# Shaping an antibody against a DUF2283 protein

Our target was a DUF2283 domain-containing protein. Its site spanned several strands and their adjoining loops, where hydrophobic side chains lay among charged ones.

Here is the target sequence: MEIEKTLKEVNELISHFIKMPETKMWIDYDREADVLYLSFKRPQRATDSEMLENGIILRYKGEELVGITVLNASKR

And here is the antibody Fv we began with: VH: QVQLVQSGAEVKKPGASVKVSCKASGYTFTDYLIHWVRQAPGQGLEWVGWINPKSGGTFYAQKFRGRVTMTRDTSISTAYMELSRLRSDDTAVYYCARGPIFQRHGYLDYWGRGTLVTVSS VL: QAVLTQPPSVSGAPGQRVTISCTGSSSDNVDYDSAHWYQQLPGTAPKLLIYGNNKRASGVPDRFSGSKSGTSASLAITGLQAEDEADYYCQSLESTRGIWVFGGGTQLTVL

Backbone model:
């Protein structure tokens, strides 16, 4: 593990995460699929979604946004 | 009238590659995803992936990543699926199907008639 | 793992009502969207019947209907006819990973 590289990436992420309205989130990255997905609650139990043109999927339970899925995450 | 016309049946040996075509007509080709779905003899439907004809962007089911390549030629409204390193269990009918890009539902509203790919030694 | 489970077969007599169930597997980070239903007549490509849980595709008679409750969806066919003998598939988008998932299919026999 390259600890210095990992810390650099973490430091670049901090300013973005603290601007999010959610204070708790889970982030999973599937390297084989190149899919990154954010969960704003667990369990999410999304029942509906909306896929945007840019390959982002907004995931809902009722009207509540419970997660975001990013397809082809490395190509952004 | 929406139509998806697929290329003819193929017979291949294990280890070869196959490229199936799907020509669209009756709608704006770049406004919809093209999905590929296969069906082995006597079996159910299995999703392979999609291509966005506008951008050329693709997304594949994990089982096929590394072996499948989807392309398109917008000048002739045609999508392609190439599957490499074929095995006998790749024997199936391969369908192309149209699906919405910007919708709350991931349904497949029009289907090609399918292309039989037989992999035998 | 995202799995949609259907009964392998159902049967009914002409004029009767049949239902076909479609149940999504339950596990962490596996969420299904609306259910969609396809009819596959022998030797043909699948055809969209129902989308968005309960909306009929163009040209589909109103004796075909769909519903969804929780992770279970149902296709109902009333006034069963001989030409309804076919395989039926449910399908959904598993939205966490962006995966299109088909059920295993149900063979409908009209007796």
């Amino acid at each position: 593990m390259e600890i210095e590289k990992t810390l650099k990436e973490v430091n670049e992420l901090i300013s973005h995460f603290i601007k999010m309205p959610e204070t708790k989130m889970w982030i999973d990255y599937d390297r084989e699929a190149d899919v990154l997905y954010l969960s704003f609650k667990r369990p999410q139990r999304a029942t509906d979604s909306e896929m945007l043109e840019n390959g982002i999927i907004l995931r809902y339970k009722g009207e509540e946004l419970v997660g975001i899925t990013v397809l082809n995450a490395s190509k952004r | 009238q929406v139509q998806l016309v697929q290329s003819g049946a193929e017979v291949k040996k294990p280890g070869a590659s196959v490229k199936v075509s799907c020509k669209a007509s009756g709608y704006t080709f770049t406004d919809y995803l093209i999905h590929w779905v296969r069906q082995a003899p006597g079996q159910g439907l299995e999703w392979v992936g999609w291509i966005n004809p506008k951008s050329g962007g693709t997304f594949y089911a994990q089982k096929f990543r590394g072996r499948v390549t989807m392309t398109r030629d917008t000048s002739i409204s045609t999508a392609y699926m190439e599957l490499s390193r074929l095995r006998s269990d790749d024997t199936a009918v391969y369908y192309c199907a149209r699906g919405p890009i910007f919708q709350r539902h991931g349904y497949l509203d029009y289907w090609g008639r399918g292309t039989l790919v037989t992999v035998s030694s | 793992q995202a799995v949609l489970t259907q009964p392998p077969s159902v049967s009914g007599a002409p004029g009767q009502r049949v239902t076909i169930s479609c149940t999504g597997s339950s596990s962490d980070n596996v969420d299904y969207d609306s259910a969609h239903w396809y009819q596959q007549l022998p030797g043909t490509a699948p055809k969209l019947l129902i989308y968005g849980n309960n909306k009929r595709a163009s040209g589909v008679p109103d004796r075909f209907s769909g519903s969804k409750s929780g992770t279970s969806a149902s296709l109902a066919i009333t006034g069963l006819q001989a030409e309804d003998e076919a395989d039926y598939y449910c399908q959904s988008l598993e939205s966490t990973r962006g995966i299109w998932v088909f059920g295993g299919g149900t063979q409908l026999t009209v007796l």

Every structure and binding effect you will meet was computed, not measured. H: and L: mark the antibody's heavy and light chains, target residues have no prefix, and numbering runs sequentially along each chain. Each variant was built on the current lead and replaced it only if predicted to bind better.

## L:S95W

Let us start in CDR-L3, where tryptophan replaced L:Ser95. The serine had rested against Arg59 and hydrogen-bonded to it, while its backbone bonded to Thr69. The prediction was a less potent binder than the starting design. No reliable pose emerged, so we can only suspect that the indole crowded a polar spot.

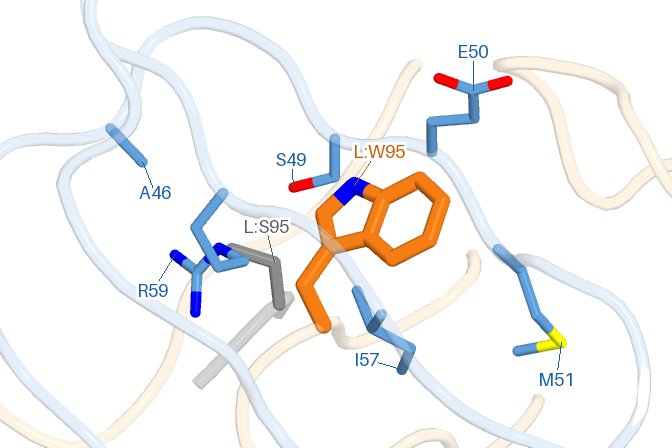
L:S95W is shown with the old side chain gray, the new one orange, and target residues, including Ile57 and Arg59, blue. Here and below, any dashes link polar atoms that lie close in one sampled model; only those that persist from model to model count as bonds in the text.

## L:S95I

The same serine, partner to Arg59 and Thr69, next became isoleucine. Predicted affinity diminished, again without a trustworthy structure. Both replacements added bulk and removed a hydroxyl, suggesting that a small hydrogen-bonding residue suited this position.

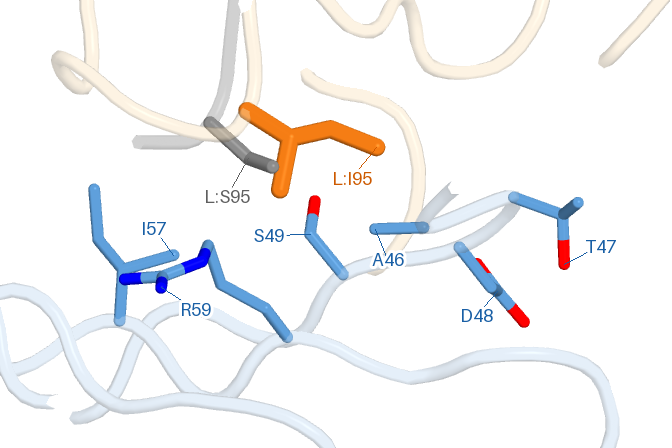
L:S95I is shown with target Ser49, Ile57 and Arg59.

## L:T96S

Next door, L:Thr96 leaned on Tyr37 and hydrogen-bonded to Arg59 and, through its backbone, Thr69. On this prediction, serine there would make binding weaker. The pose was uncertain, but since the hydroxyl remained, threonine's methyl may have supplied packing or steadied the loop.

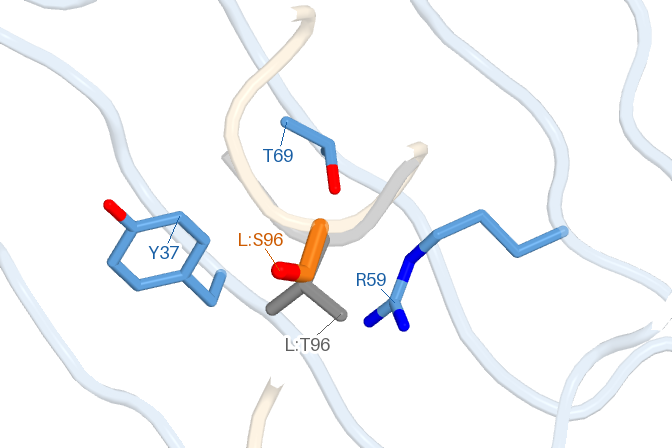
L:T96S is shown with target Tyr37, Arg59 and Thr69.

## H:G57M

Over in CDR-H2, methionine replaced H:Gly57, which had no consistent target contact. Modelled binding improved, making this the current lead. The methionine lay against Asn54, Gly55, Leu71 and Asn72, while H:Trp50 gained packing with Leu71 and H:Gln62 with Glu32. A flexible, nonpolar side chain plausibly covered unused surface.

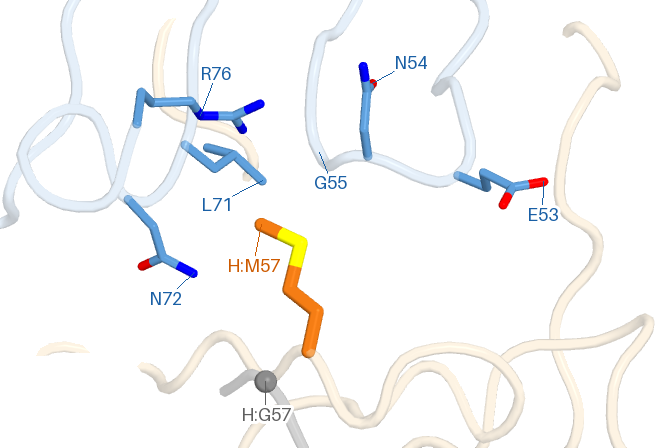
H:G57M is shown with target Asn54, Gly55, Leu71 and Asn72.

## L:D31E and L:L93Q

In CDR-L1, glutamate replaced L:Asp31, which had contacted Arg45, bonded to Ala46's backbone and formed a salt bridge with Arg59. In CDR-L3, glutamine replaced L:Leu93, which grazed Ser49. Following these substitutions, the antibody was predicted to bind far more weakly, and could not be placed reliably. A longer acid might have upset the aspartate's geometry, but either change could have been responsible.

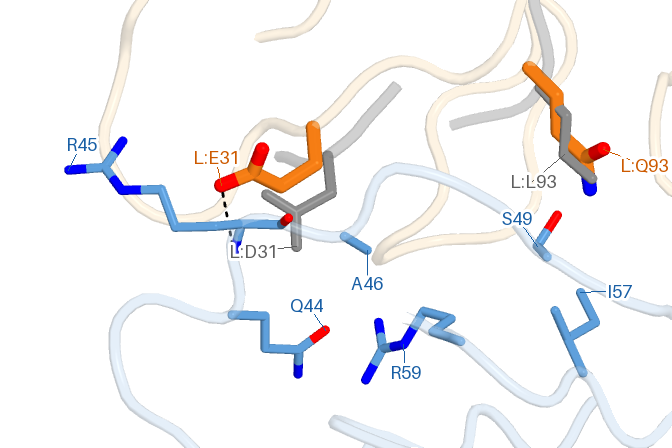
L:D31E and L:L93Q are shown with target Arg45, Ala46, Ser49 and Arg59.

## H:F102N and L:I99V

H:Phe102 in CDR-H3 lay against Leu52 and Glu53 and paired backbones with Met51. It became asparagine, while L:Ile99 in CDR-L3, without a regular partner, became valine. The pair gave a predicted gain in binding potency and was carried forward.

H:Asn102 kept the Met51 bond and added one to Glu53's backbone, while the valine stayed unengaged. H:Ile101 picked up Leu52, although H:Met57 lost much of its packing. An amide may have suited this exposed backbone better than a ring, but neither substitution was tested alone.

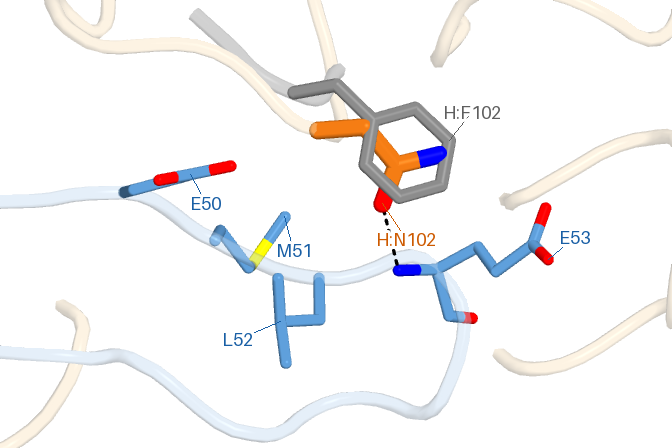
H:F102N is shown with target Met51, Leu52 and Glu53.

## H:N52R

H:Asn52 in CDR-H2 also bonded to Glu53's backbone. What about arginine there? Computed affinity fell far below the current lead's, with no dependable pose. Despite the nearby acid, the long cation perhaps could not fit where a short amide had.

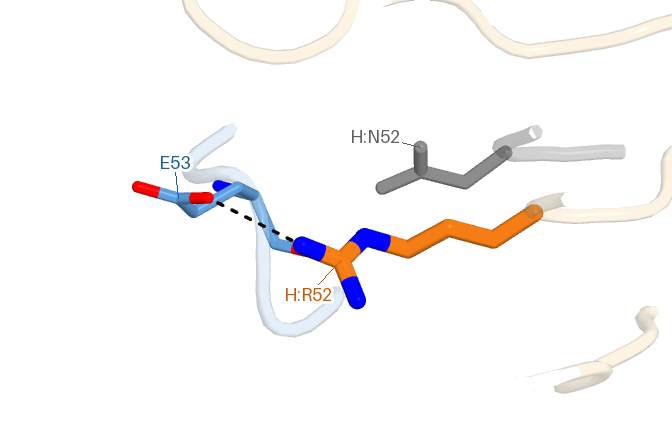
H:N52R is shown with target Glu53.

## L:S34Q

L:Ser34 in CDR-L1 only brushed Thr47 and Asp48. By this calculation, glutamine would leave binding about the same. It brushed the same residues, so its extra reach apparently found nothing useful.

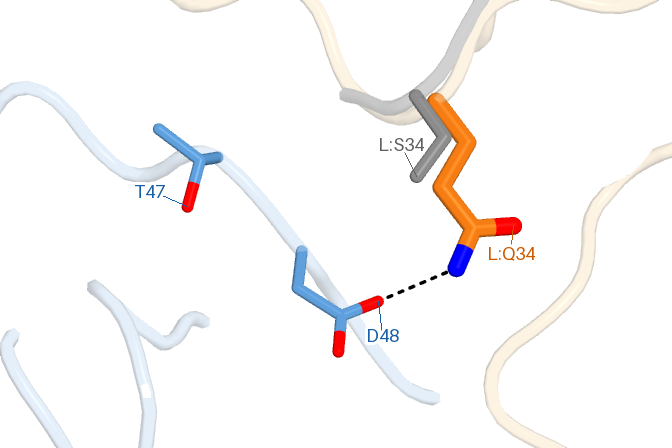
L:S34Q is shown with target Thr47 and Asp48.

## H:G106N

Back in CDR-H3, asparagine replaced H:Gly106, which made no lasting contact. Relative to the current lead, predicted binding improved, and the substitution stayed. The asparagine hydrogen-bonded to Ser49's backbone, and the close approach of like charges between L:Asp33 and Asp48 disappeared. Either effect could have helped.

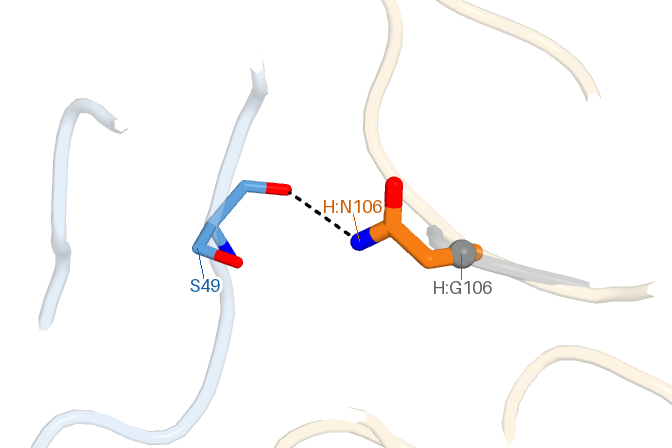
H:G106N is shown with target Ser49.

## H:W50Y and L:L93F

Here tyrosine replaced H:Trp50, which sat against Met51 from CDR-H2, and phenylalanine replaced L:Leu93, just touching Ser49. Afterwards, the antibody was expected to bind more weakly. Tyrosine retained Met51 and phenylalanine reached Ile57, but H:Leu33 lost Met51, H:Asn106 lost its Ser49 bond, and L:Asn29 lost Tyr37. Together, the new rings may have displaced their neighbours.

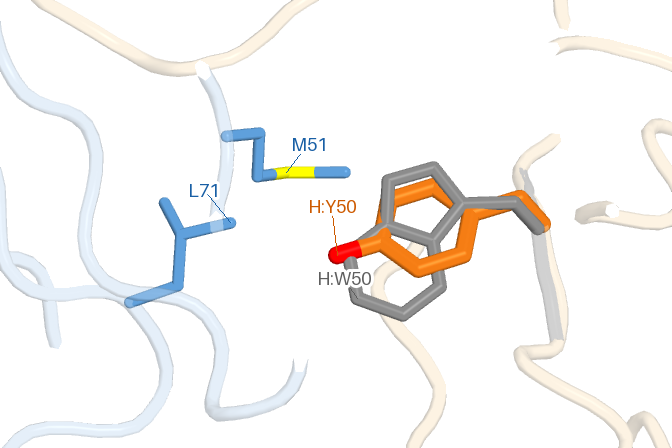
H:W50Y is shown with target Met51 and Leu71.

## H:F59V and H:N102E

H:Phe59 in CDR-H2, covering Val35 and Leu71, became valine, while H:Asn102, bonded to Met51 and Glu53, became glutamate. The model left this variant about as potent a binder as the current lead. Valine held only Leu71. Glutamate kept the backbone bonds and touched Leu52, but brought its negative charge near Glu53. New bonds from framework H:Arg65 to the backbones of Glu32 and Ala33 perhaps offset the costs.

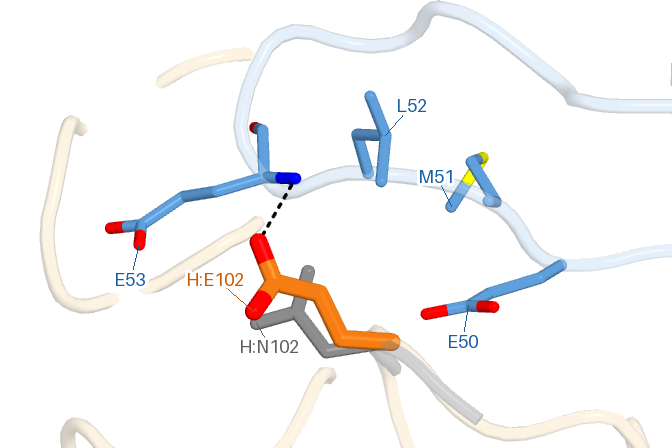
H:N102E is shown with target Met51, Leu52 and Glu53.

## H:I101L and L:D33Y

Leucine replaced H:Ile101 in CDR-H3, which spanned Met51, Leu52 and Glu53. Tyrosine replaced L:Asp33 in CDR-L1, which touched Asp48 and bonded to Ser49's side chain and backbone. Predicted affinity declined. Leucine missed Leu52, tyrosine settled against Ala46 and Thr47 without the Ser49 bonds, and H:Asn102 lost a bond to Glu53. Trading hydrogen bonds for packing may have been costly.

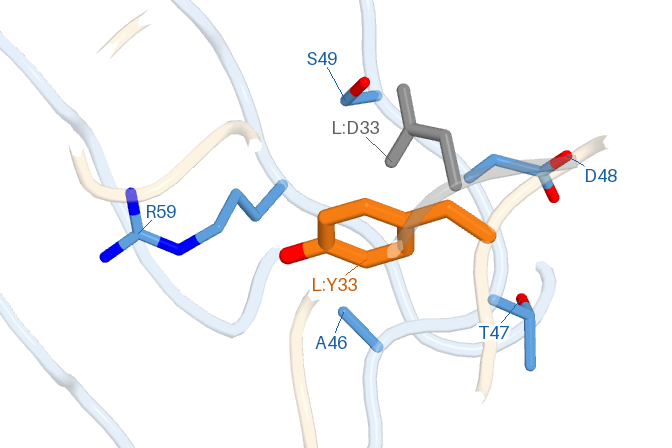
L:D33Y is shown with target Ala46, Thr47, Asp48 and Ser49.

## H:W50Y and H:N106T

H:Trp50, against Met51, again became tyrosine, while H:Asn106, bonded to Ser49's backbone, became threonine. On this prediction, binding would be much weaker. Tyrosine contacted Met51 and Leu71, but threonine merely rested on Ser49. Although H:His105 gained a backbone bond there, L:Asp31 lost its Arg45 packing and Ala46 bond and engaged Tyr37. Both variants containing H:W50Y lost the H:Asn106 bond, a plausible cause, though neither isolated it.

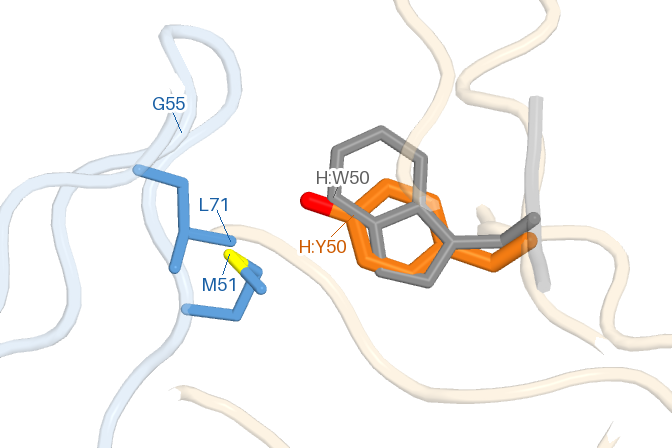
H:W50Y is shown with target Met51, Gly55 and Leu71.

## H:L33V and H:I101L

Valine replaced H:Leu33, CDR-H1's contact with Met51, and leucine again replaced H:Ile101 along Met51 to Glu53. Computed binding persisted essentially unchanged. Valine scarcely reached Met51 and leucine missed Leu52. L:Asp33 lost part of its hold on Ser49, but H:Asn106 gained a bond there, perhaps compensating. This hinted that L:D33Y had been the costlier half of the earlier pair.

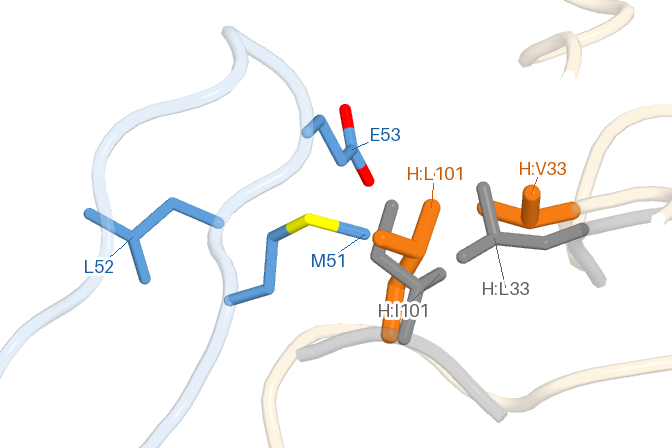
H:I101L and H:L33V are shown with target Met51, Leu52 and Glu53.

## L:N29Y

L:Asn29 in CDR-L1 lay against Tyr37. Following its change to tyrosine, the antibody was modelled to bind about as strongly as before. The ring only skimmed Asp28, and Glu32 exchanged its H:Gln62 contacts for a backbone bond with H:Arg65. The original packing seemed dispensable.

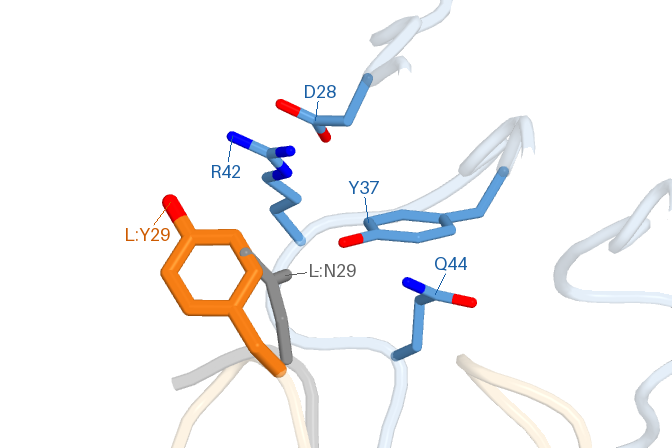
L:N29Y is shown with target Asp28 and Tyr37.

## H:W50I

Now H:Trp50, still against Met51, became isoleucine. This was predicted to leave binding potency about level with the current lead's. Isoleucine kept Met51, although H:Leu33, H:Met57 and H:Ile101 each lost some packing. A smaller hydrophobe apparently sufficed. Tyrosine had kept Met51 too, so its hydroxyl or its companion substitutions might explain the difference.

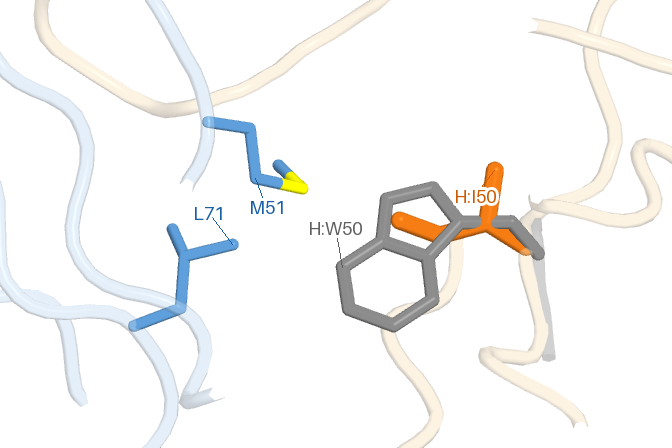
H:W50I is shown with target Met51 and Leu71.

## H:R104L

Leucine replaced H:Arg104 in CDR-H3, which lay against Asp48 and Tyr60, bonded to Gly62's backbone and formed a salt bridge with Glu63. Predicted affinity dropped sharply. Leucine touched only Thr47 and Asp48, and L:Asp33 lost its packing and backbone bond with Ser49. This acidic patch probably needed arginine's reach and charge.

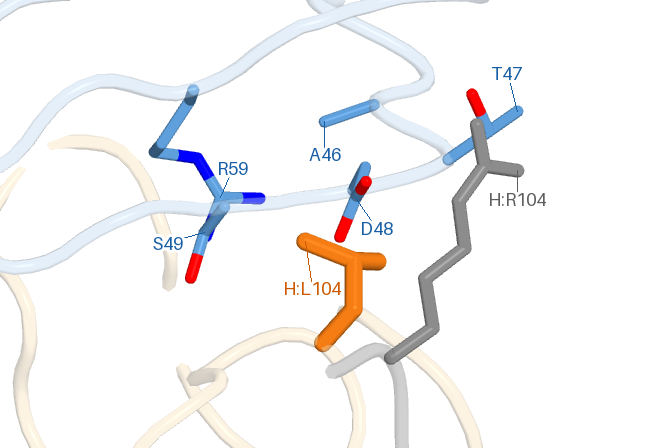
H:R104L is shown near target Thr47 and Asp48, with the old binder laid onto the new pose.

## H:G57M, H:F102N, H:G106N and L:I99V together

The best design overall carried these four substitutions. It was predicted to bind far better than the starting antibody, with moderate confidence in the modelled interface.

Here is its sequence: VH: QVQLVQSGAEVKKPGASVKVSCKASGYTFTDYLIHWVRQAPGQGLEWVGWINPKSGMTFYAQKFRGRVTMTRDTSISTAYMELSRLRSDDTAVYYCARGPINQRHNYLDYWGRGTLVTVSS VL: QAVLTQPPSVSGAPGQRVTISCTGSSSDNVDYDSAHWYQQLPGTAPKLLIYGNNKRASGVPDRFSGSKSGTSASLAITGLQAEDEADYYCQSLESTRGVWVFGGGTQLTVL

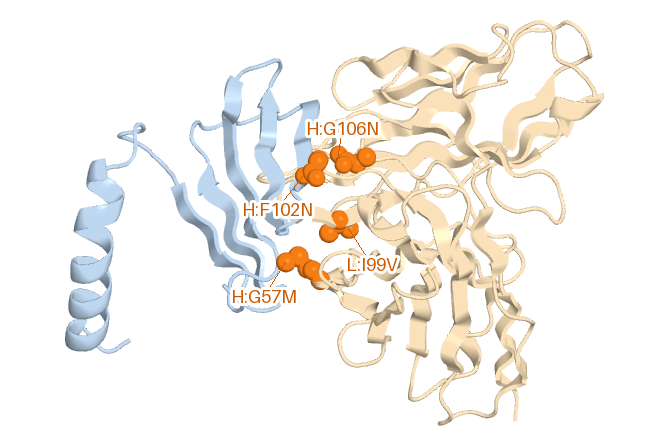
The final complex is shown with the target pale blue, the binder pale orange, and side chains differing from the start as orange spheres.

So what did this target want? The predictions favored short amides at H:52, H:102 and H:106, bonding to exposed backbone from Ser49 to Glu53, and methionine at H:57 beside Asn54 and Gly55. Around Met51 they tolerated some variation among the hydrophobic residues at H:33, H:50 and H:101.

They also favored keeping arginine at H:104 opposite Glu63, serine at L:95 and threonine at L:96 beside Arg59, and, on evidence from paired substitutions only, aspartates at L:31 and L:33. The changes to avoid, by these predictions, were removing that arginine, trimming that threonine, and putting bulky side chains where small polar ones already made hydrogen bonds.